# Swapping side chains on a minibinder for a ParB-like nuclease family protein

The target, a ParB-like nuclease family protein: MSQARVPFPLLAVVPAELRGIILDFHWDTELLHGLELPVSRVDVAELEWHLELPFWAHAERPFQVSPLQVTARPEVYPEQYARTMAADLRYPLDAVRRPDGRVTILDGVHRLLRAWMSRQAVVRVRVLEWDELDAIAVTR

The starting design, an 86-residue minibinder: MERLIKRVRKFLKEARETLKKYKRGPRDNRDYEERKKVYNKFMHRFVKYQDKLKKEEKKSGGSSSELNSLKNDVNKYAFKFYLFFF

The predicted pose of the binder on its target:
Amino acid sequence: MSQARVPFPLLAVVPAELRGIILDFHWDTELLHGLELPVSRVDVAELEWHLELPFWAHAERPFQVSPLQVTARPEVYPEQYARTMAADLRYPLDAVRRPDGRVTILDGVHRLLRAWMSRQAVVRVRVLEWDELDAIAVTR
Amino acid sequence: MERLIKRVRKFLKEARETLKKYKRGPRDNRDYEERKKVYNKFMHRFVKYQDKLKKEEKKSGGSSSELNSLKNDVNKYAFKFYLFFF
Repeated sequence: MSQARVPFPLLAVVPAELRGIILDFHWDTELLHGLELPVSRVDVAELEWHLELPFWAHAERPFQVSPLQVTARPEVYPEQYARTMAADLRYPLDAVRRPDGRVTILDGVHRLLRAWMSRQAVVRVRVLEWDELDAIAVTR
Repeated sequence: MERLIKRVRKFLKEARETLKKYKRGPRDNRDYEERKKVYNKFMHRFVKYQDKLKKEEKKSGGSSSELNSLKNDVNKYAFKFYLFFF
């Protein structure tokens, strides 16, 4: 039996740059955390483009500032900077492999920025395949 | 309708109190993971009430100022919880 996925709650305010990057349905973070996914080593250079995207909130509005903007102006974005500096790289990022082959991050953009700032060549990533998304999707 | 409105208002009060409790950012990965559970629980409820309020609006042939106010508040707190986590 096919069940309809619940839309991502903030879908209406996702900017164009993040469409096709942020999943357009609501998914359960505890289900993702509980999956036994293989850990891959992924070049930071292959994920670096995420750092230019406005993932992070500013002034109580979502999707306003990129990780690179935070590093350029840490005094303007002290909370996001502090979260980045506290990020723990022992824990792999969570990502999904898109049908077009791209790997897009589900969770761990602060860890990616931390790795990039530390000049690390690779990060550890748990990659969920596109046809495995039903394992984390919230349905009606 | 009256029962739904009461439940949403109670939930919004819970949401406000939870945000006050977690006003600072996470200090370490363990704190971060615990906050993901709080985020997950509340976000499921925001989605549920978004749907129920939308259905209630359809039943009444349009929206009232009270339904509009609740819809706006549910959306506002969903944004605030996303800020809290991401």

The binder meets the target mainly through its second and third helices. Helix 2 faces a polar stretch that includes target His26, Asp28, Thr29 and Asp107. Helix 3 lies against a more hydrophobic surface formed by target Phe8, Leu10, Val13, Pro62 and Phe63.

All structures and binding changes here come from computer prediction, with nothing measured at the bench. Each candidate is built from, and compared with, the working design, meaning the best one so far.

## Lysine 36 to methionine

This swap is predicted to diminish binding. Lys36, on binder helix 2, forms a salt bridge with target Asp107. Methionine has similar length but no charge, so the missing bridge is a plausible cause, although the candidate cannot be placed reliably on the target.

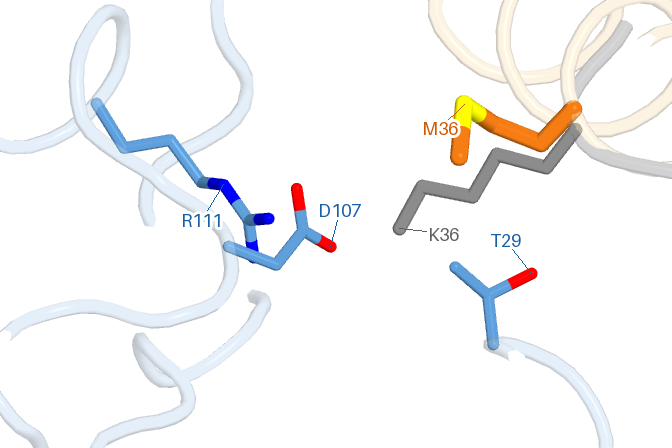
Binder lysine 36 (gray) to methionine (orange), with target Thr29, Asp107 and Arg111 (blue). Dashes in these pictures mark polar contacts in a single prediction; the text goes by what most predictions agree on, which may be fewer bonds.

## Asparagine 40 to serine, leucine 83 to isoleucine

Predicted affinity falls with this pair. On binder helix 2, Asn40 hydrogen-bonds to target Asp28 and Thr29; on helix 3, Leu83 rests against target Ala57, Glu60 and Pro62. Serine may be too short to keep those bonds, but the new arrangement is uncertain and neither swap can be blamed alone.

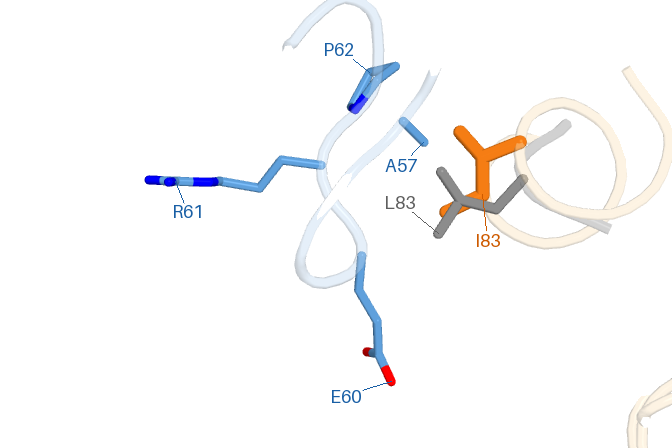
Binder leucine 83 to isoleucine, with target Ala57, Glu60, Arg61 and Pro62.

## Glutamine 50 to histidine

Predicted affinity falls sharply. Gln50, on binder helix 2, only grazes target Pro9, and no dependable binding geometry emerges for histidine. So slight a contact does not explain so large a loss.

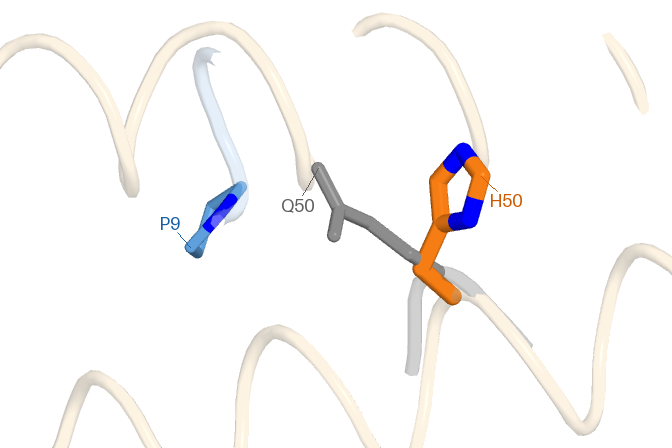
Binder glutamine 50 to histidine, beside target Pro9.

## Glutamine 50 to arginine

Arginine here is also predicted to diminish binding greatly, again leaving the binder's placement unclear. Both a ring and a long cation fare badly near target Pro9, which may mean there is little room for anything larger than glutamine.

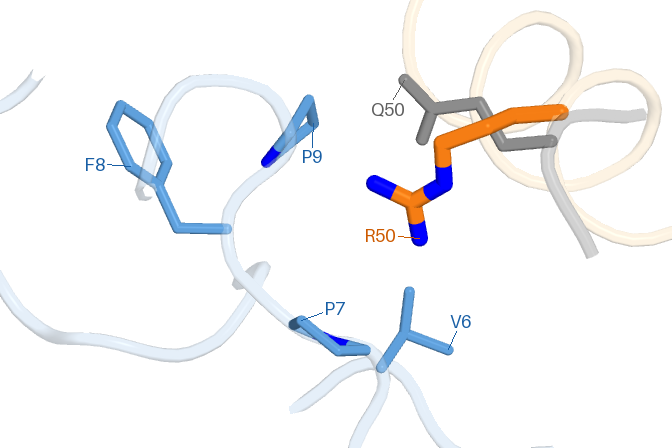
Binder glutamine 50 to arginine, with target Val6, Pro7, Phe8 and Pro9.

## Asparagine 40 to aspartate

With this swap, predicted affinity falls. Binder Asn40 hydrogen-bonds to target Asp28 and Thr29, including the latter's backbone. Aspartate keeps the shape but loses the amide donor and would bring negative charge beside Asp28. That mismatch is an inference, since the new contacts are unresolved.

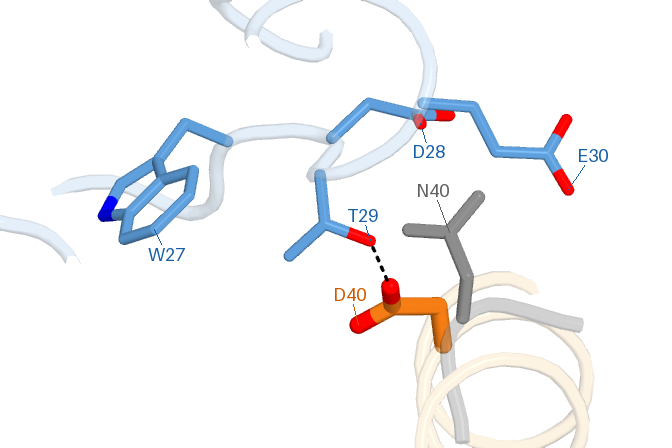
Binder asparagine 40 to aspartate, with target Trp27, Asp28, Thr29 and Glu30.

## Lysine 80 to asparagine

The change is predicted to diminish binding. Lys80, on binder helix 3, makes a salt bridge with target Glu60. A short, neutral asparagine cannot reproduce that pairing, a likely reason for the loss, though the modelled complex is too uncertain to confirm it.

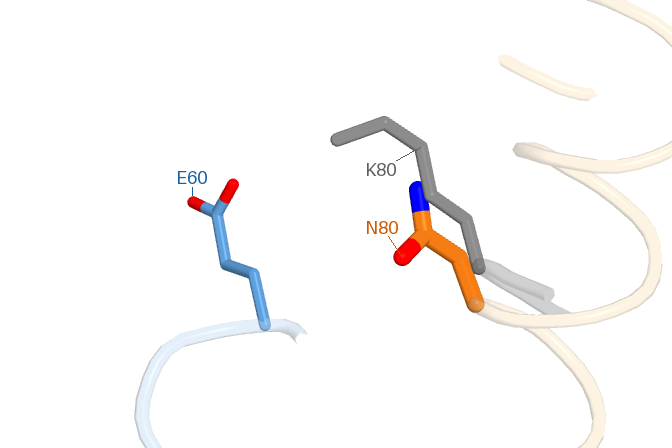
Binder lysine 80 to asparagine, beside target Glu60.

## Arginine 27 to tyrosine

Predicted affinity rises, and this candidate becomes the working design. Arg27, in the binder loop before helix 2, only brushes target Ala86, and tyrosine finds no consistent partner in this model.

Elsewhere, binder Tyr32 gains a hydrogen bond to target Arg111, and binder Phe86 settles against target Trp27. Binder Asn29 leaves target Tyr91, and binder Phe85 loses its backbone hydrogen bond to target Arg83. The benefit seems indirect, perhaps through a change in how the loop sits.

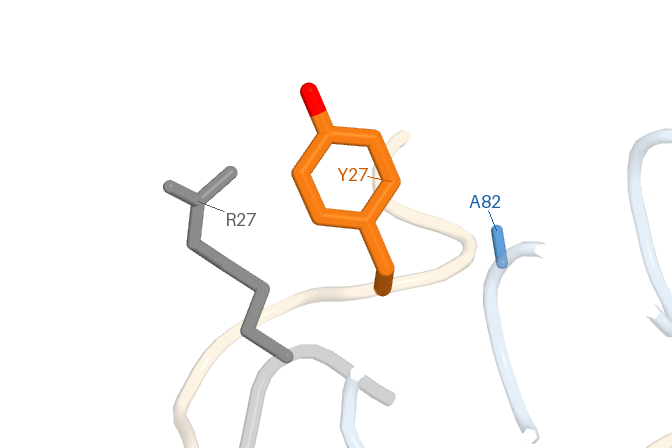
Binder arginine 27 to tyrosine, near target Ala82.

## Lysine 23 to arginine, phenylalanine 85 to isoleucine

Together these swaps are predicted to diminish binding severely. Lys23, on binder helix 1, has only marginal contact with target Glu60, as does Phe85, on helix 3, with target Arg83. The candidate has no trustworthy placement, and the old contacts do not reveal which swap matters or why.

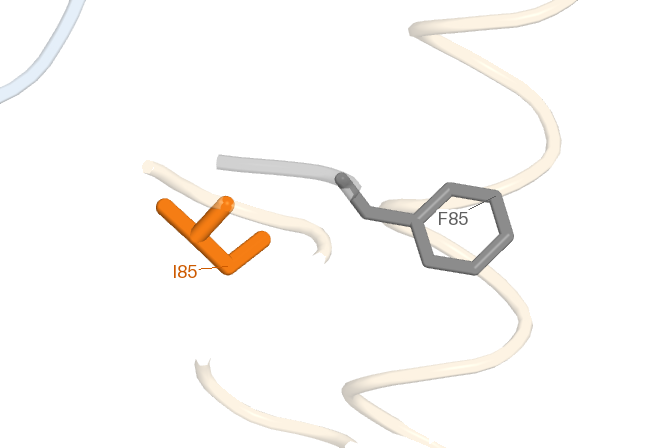
Binder phenylalanine 85 to isoleucine, with no target residue close enough to draw.

## Methionine 43 to leucine

Predicted affinity falls steeply. Met43, on binder helix 2, nestles against target Pro9 and His26; with leucine, the binding geometry becomes uncertain. Both side chains are hydrophobic, so the site may need methionine's reach and flexible, unbranched shape.

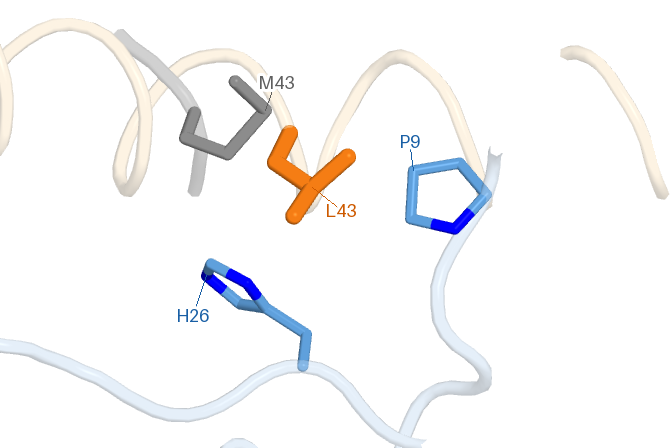
Binder methionine 43 to leucine, with target Pro9 and His26.

## Phenylalanine 86 to asparagine

This swap brings a large fall in predicted affinity. The binder's terminal Phe86 lies against target Trp27 and Asp107, and its backbone hydrogen-bonds to target Arg83. Asparagine instead offers a backbone bond to target Gln80. New contacts elsewhere, including a hydrogen bond from binder Tyr27 to target Arg83, apparently cannot make up for the lost ring.

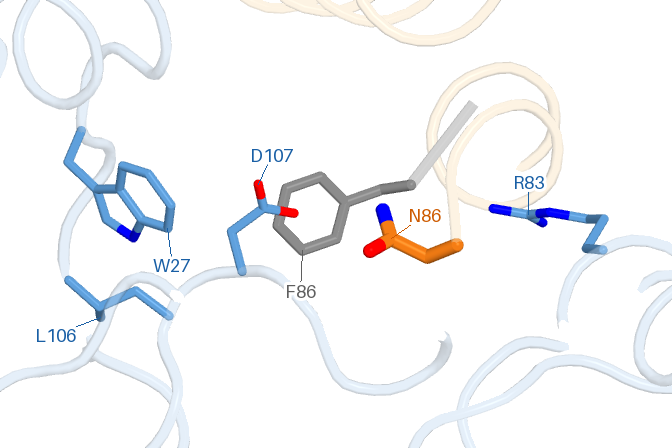
Binder phenylalanine 86 to asparagine, with target Trp27, Arg83, Leu106 and Asp107.

## Asparagine 40 to aspartate, with Tyr27 in place

In this background, the swap is predicted to diminish binding greatly. In the working design, Asn40 still hydrogen-bonds to target Asp28 and Thr29 and also presses against Asp28. Aspartate again yields no reliable complex, consistent with repulsion between neighboring carboxylates.

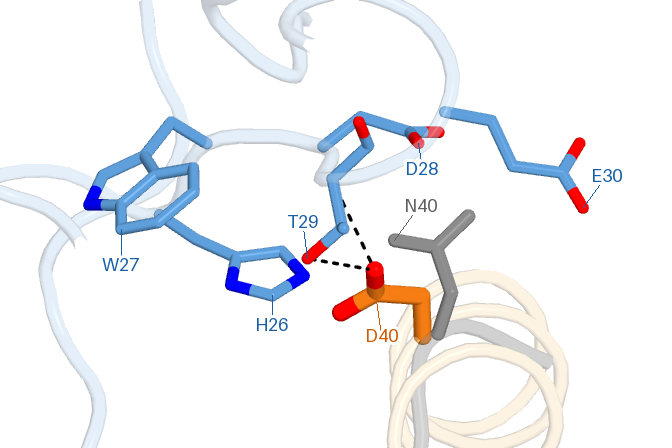
Binder asparagine 40 to aspartate, with target His26 through Glu30.

## Tyrosine 82 to valine

Predicted affinity falls a long way. Tyr82, on binder helix 3, fits against target Phe8, Leu10 and Phe63. Valine touches target Phe8, Pro9 and Leu10 but misses Phe63, and the binder shifts. Its Tyr32 trades hydrogen bonds with target Asp107 and Arg111 for contact with target Arg83. The large ring at binder position 82 probably helps position the whole interface.

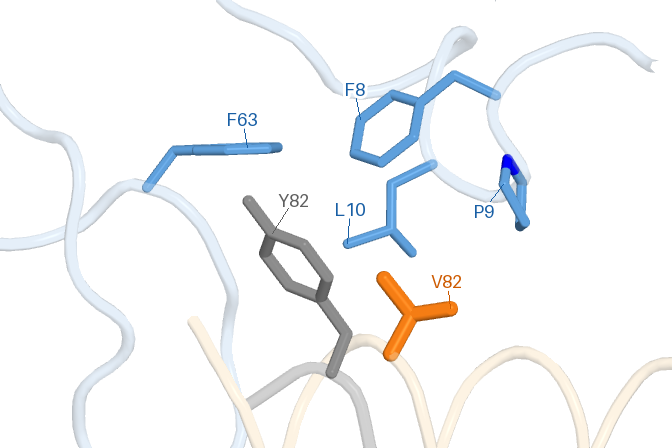
Binder tyrosine 82 to valine, with target Phe8, Pro9, Leu10 and Phe63.

## Aspartate 51 to glutamate

The swap is predicted to boost binding and joins Tyr27 in the working design. Asp51, on binder helix 2, paired with target Arg140 in the starting design but scarcely reaches it once Tyr27 is present. Glutamate forms the salt bridge, probably because its extra methylene carries the same charge farther. Binder Glu33 also gains a hydrogen bond to target Tyr91, while binder Lys37 parts from target Glu30.

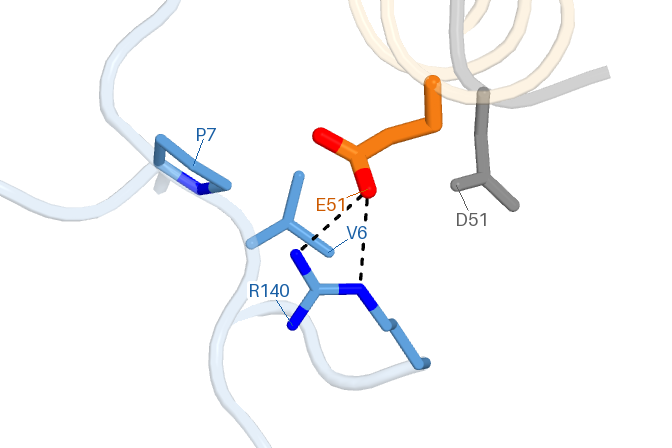
Binder aspartate 51 to glutamate, with target Val6, Pro7 and Arg140.

## Phenylalanine 84 to leucine

Here predicted affinity falls sharply. Phe84, on binder helix 3, only skims target Arg83, and leucine makes no lasting contact. Other contacts rearrange: binder Tyr27 leaves target Glu79 and Ala82, which binder Arg24 and Pro26 take up, and binder Tyr32 leaves target His33. These changes do not clearly explain the size of the loss.

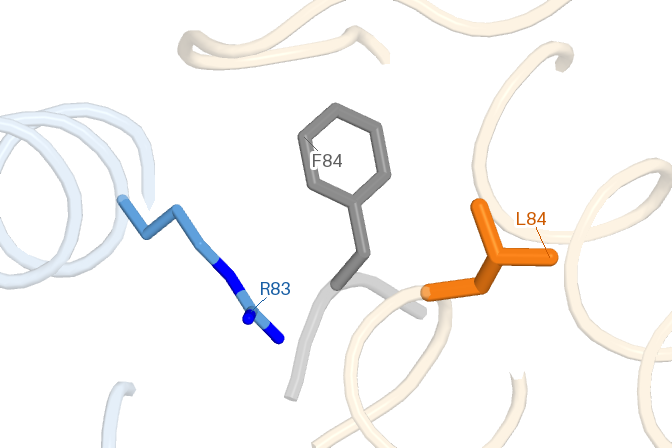
Binder phenylalanine 84 to leucine, near target Arg83.

## Phenylalanine 85 to glutamate

Glutamate is predicted to diminish binding severely. Binder Phe85 has little contact with target Arg83, and the candidate cannot be positioned with confidence, so the contacts offer no explanation. Both candidates lacking this ring fare badly; it might support the binder's own structure.

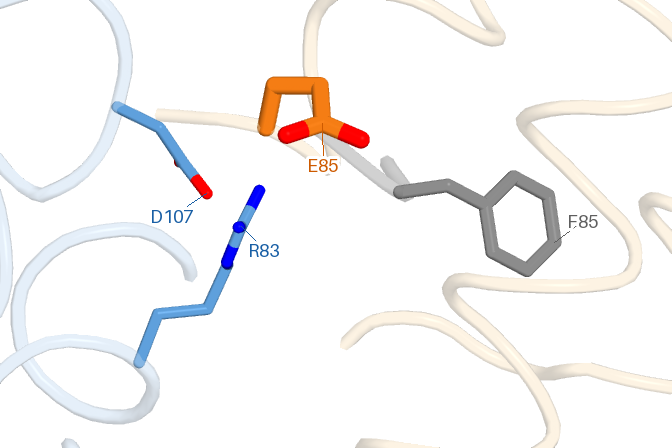
Binder phenylalanine 85 to glutamate, laid onto the working design's pose, with target Arg83 and Asp107.

## Lysine 36 to histidine

Predicted affinity falls. Binder Lys36 leans on target His33 and bridges to target Asp107, despite the nearby positive charge of target Arg111. Histidine instead hydrogen-bonds to target Thr29 and His33. Binder Asn40 gains a bond to target Glu30, while binder Glu33 loses its hold on target Tyr91. Taken with the methionine result, this suggests that the salt bridge is hard to replace.

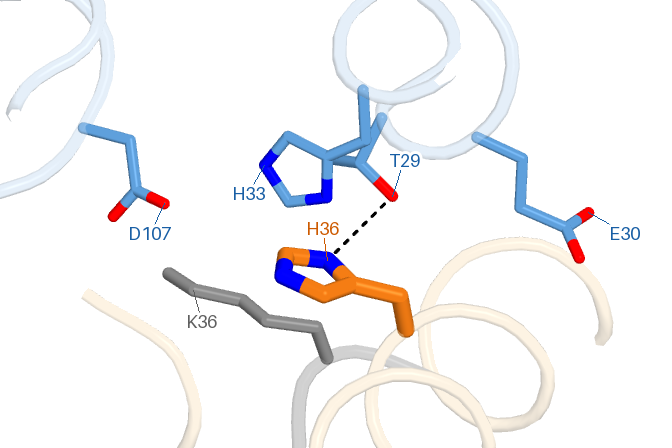
Binder lysine 36 to histidine, with target Thr29, Glu30, His33 and Asp107.

## Arginine 35 to tyrosine, lysine 80 to alanine

This pair is predicted to diminish binding greatly. Arg35, on binder helix 2, sits near the like-charged target Arg83, while binder Lys80 pairs with target Glu60. The swaps remove a possible repulsion and an attraction together, and the resulting geometry is uncertain. Losing the bridge fits the earlier result at position 80, but tyrosine's share is unknown.

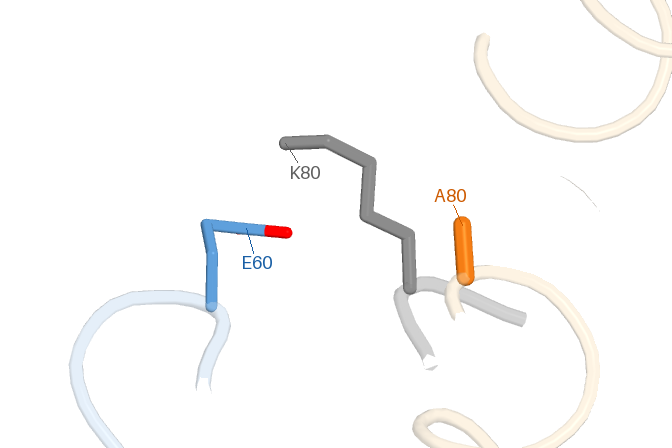
Binder lysine 80 to alanine, beside target Glu60.

## Histidine 44 to asparagine, leucine 83 to isoleucine

Predicted affinity rises, and both swaps enter the working design. On binder helix 2, Asn44 keeps histidine's hydrogen bonds to target His26 and Asp28 without the ring's packing. Binder Leu83 by now rests against target Ala57, with a backbone bond to target Arg83; isoleucine loses that bond but covers target Ala57, Glu60 and Pro62.

Binder Lys48 gains a hydrogen bond to the backbone of target Thr139, and binder Phe85 regains its backbone bond to target Arg83, while binder Gln50 leaves target Pro9. Neither swap is tested alone, so the credit belongs to the pair. Isoleucine's presence here does hint that serine 40 was the liability in their earlier pairing.

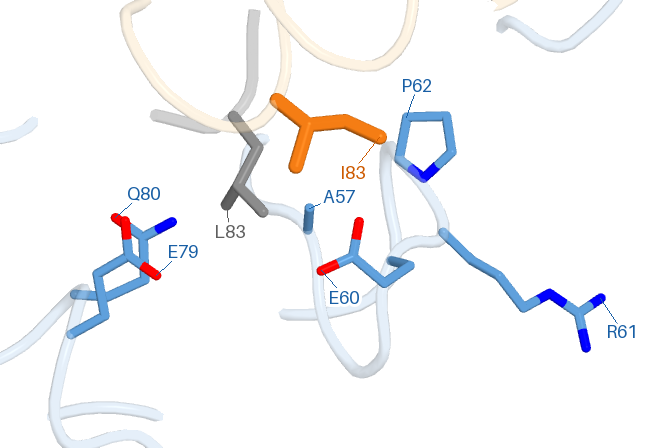
Binder leucine 83 to isoleucine, with target Ala57, Glu60, Arg61, Pro62, Glu79 and Gln80.

## Methionine 43 to lysine

Predicted affinity falls steeply. Binder Met43 still lies against target Pro9 and His26, and lysine gives no dependable complex. Lysine is unbranched and flexible too, but burying its charge is probably costly. Alongside the leucine result, this suggests that both shape and neutrality matter.

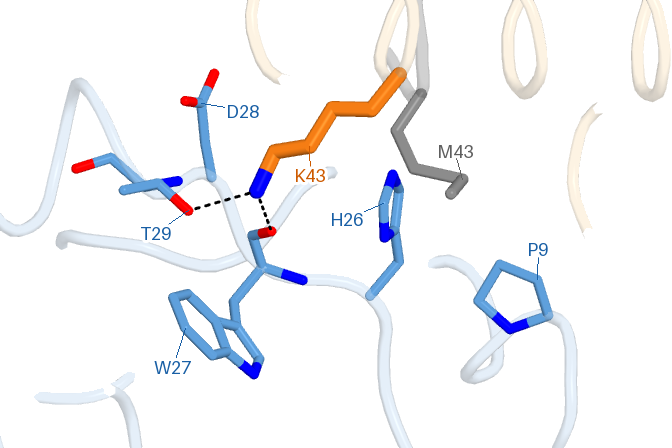
Binder methionine 43 to lysine, with target Pro9 and His26 through Thr29.

## The resulting design

The best design carries arginine 27 to tyrosine, histidine 44 to asparagine, aspartate 51 to glutamate and leucine 83 to isoleucine. Its predicted affinity is far above that of the start, and its interface is modelled with confidence.

Its sequence: MERLIKRVRKFLKEARETLKKYKRGPYDNRDYEERKKVYNKFMNRFVKYQEKLKKEEKKSGGSSSELNSLKNDVNKYAFKFYIFFF

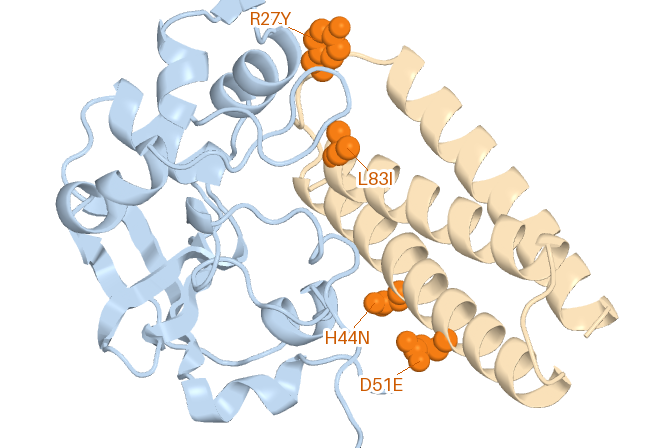
The final complex, with the target pale blue, the binder pale orange and the side chains that differ from the start as orange spheres.

## What this target wants from a binder

Along binder helix 2, the predictions favor closely matched polar groups. Neutral amides at 40 and 44 suit target His26, Asp28 and Thr29, lysine at 36 pairs with target Asp107, and glutamate at 51 reaches target Arg140. Amid these, methionine at 43 supplies a flexible, uncharged fit against target Pro9 and His26. Binder Tyr32 bonds to target Asp107 and Arg111, though no swap tests it.

Along binder helix 3 and its tip, they favor hydrophobic bulk: tyrosine at 82 for target Phe8, Leu10 and Phe63, phenylalanine at 86 for target Trp27 and, in company with Asn44, isoleucine at 83 near target Pro62. Lysine is preferred at binder position 80, although its salt bridge is absent from the final model, and tyrosine is preferred to arginine at loop position 27.

The predictions argue against giving the binder an acid at 40, leucine or lysine at 43, or small side chains at 82 and 86, and against giving up Lys36. They also favor keeping binder Gln50, Phe84 and Phe85: a side chain that hardly meets the target is not necessarily free to change.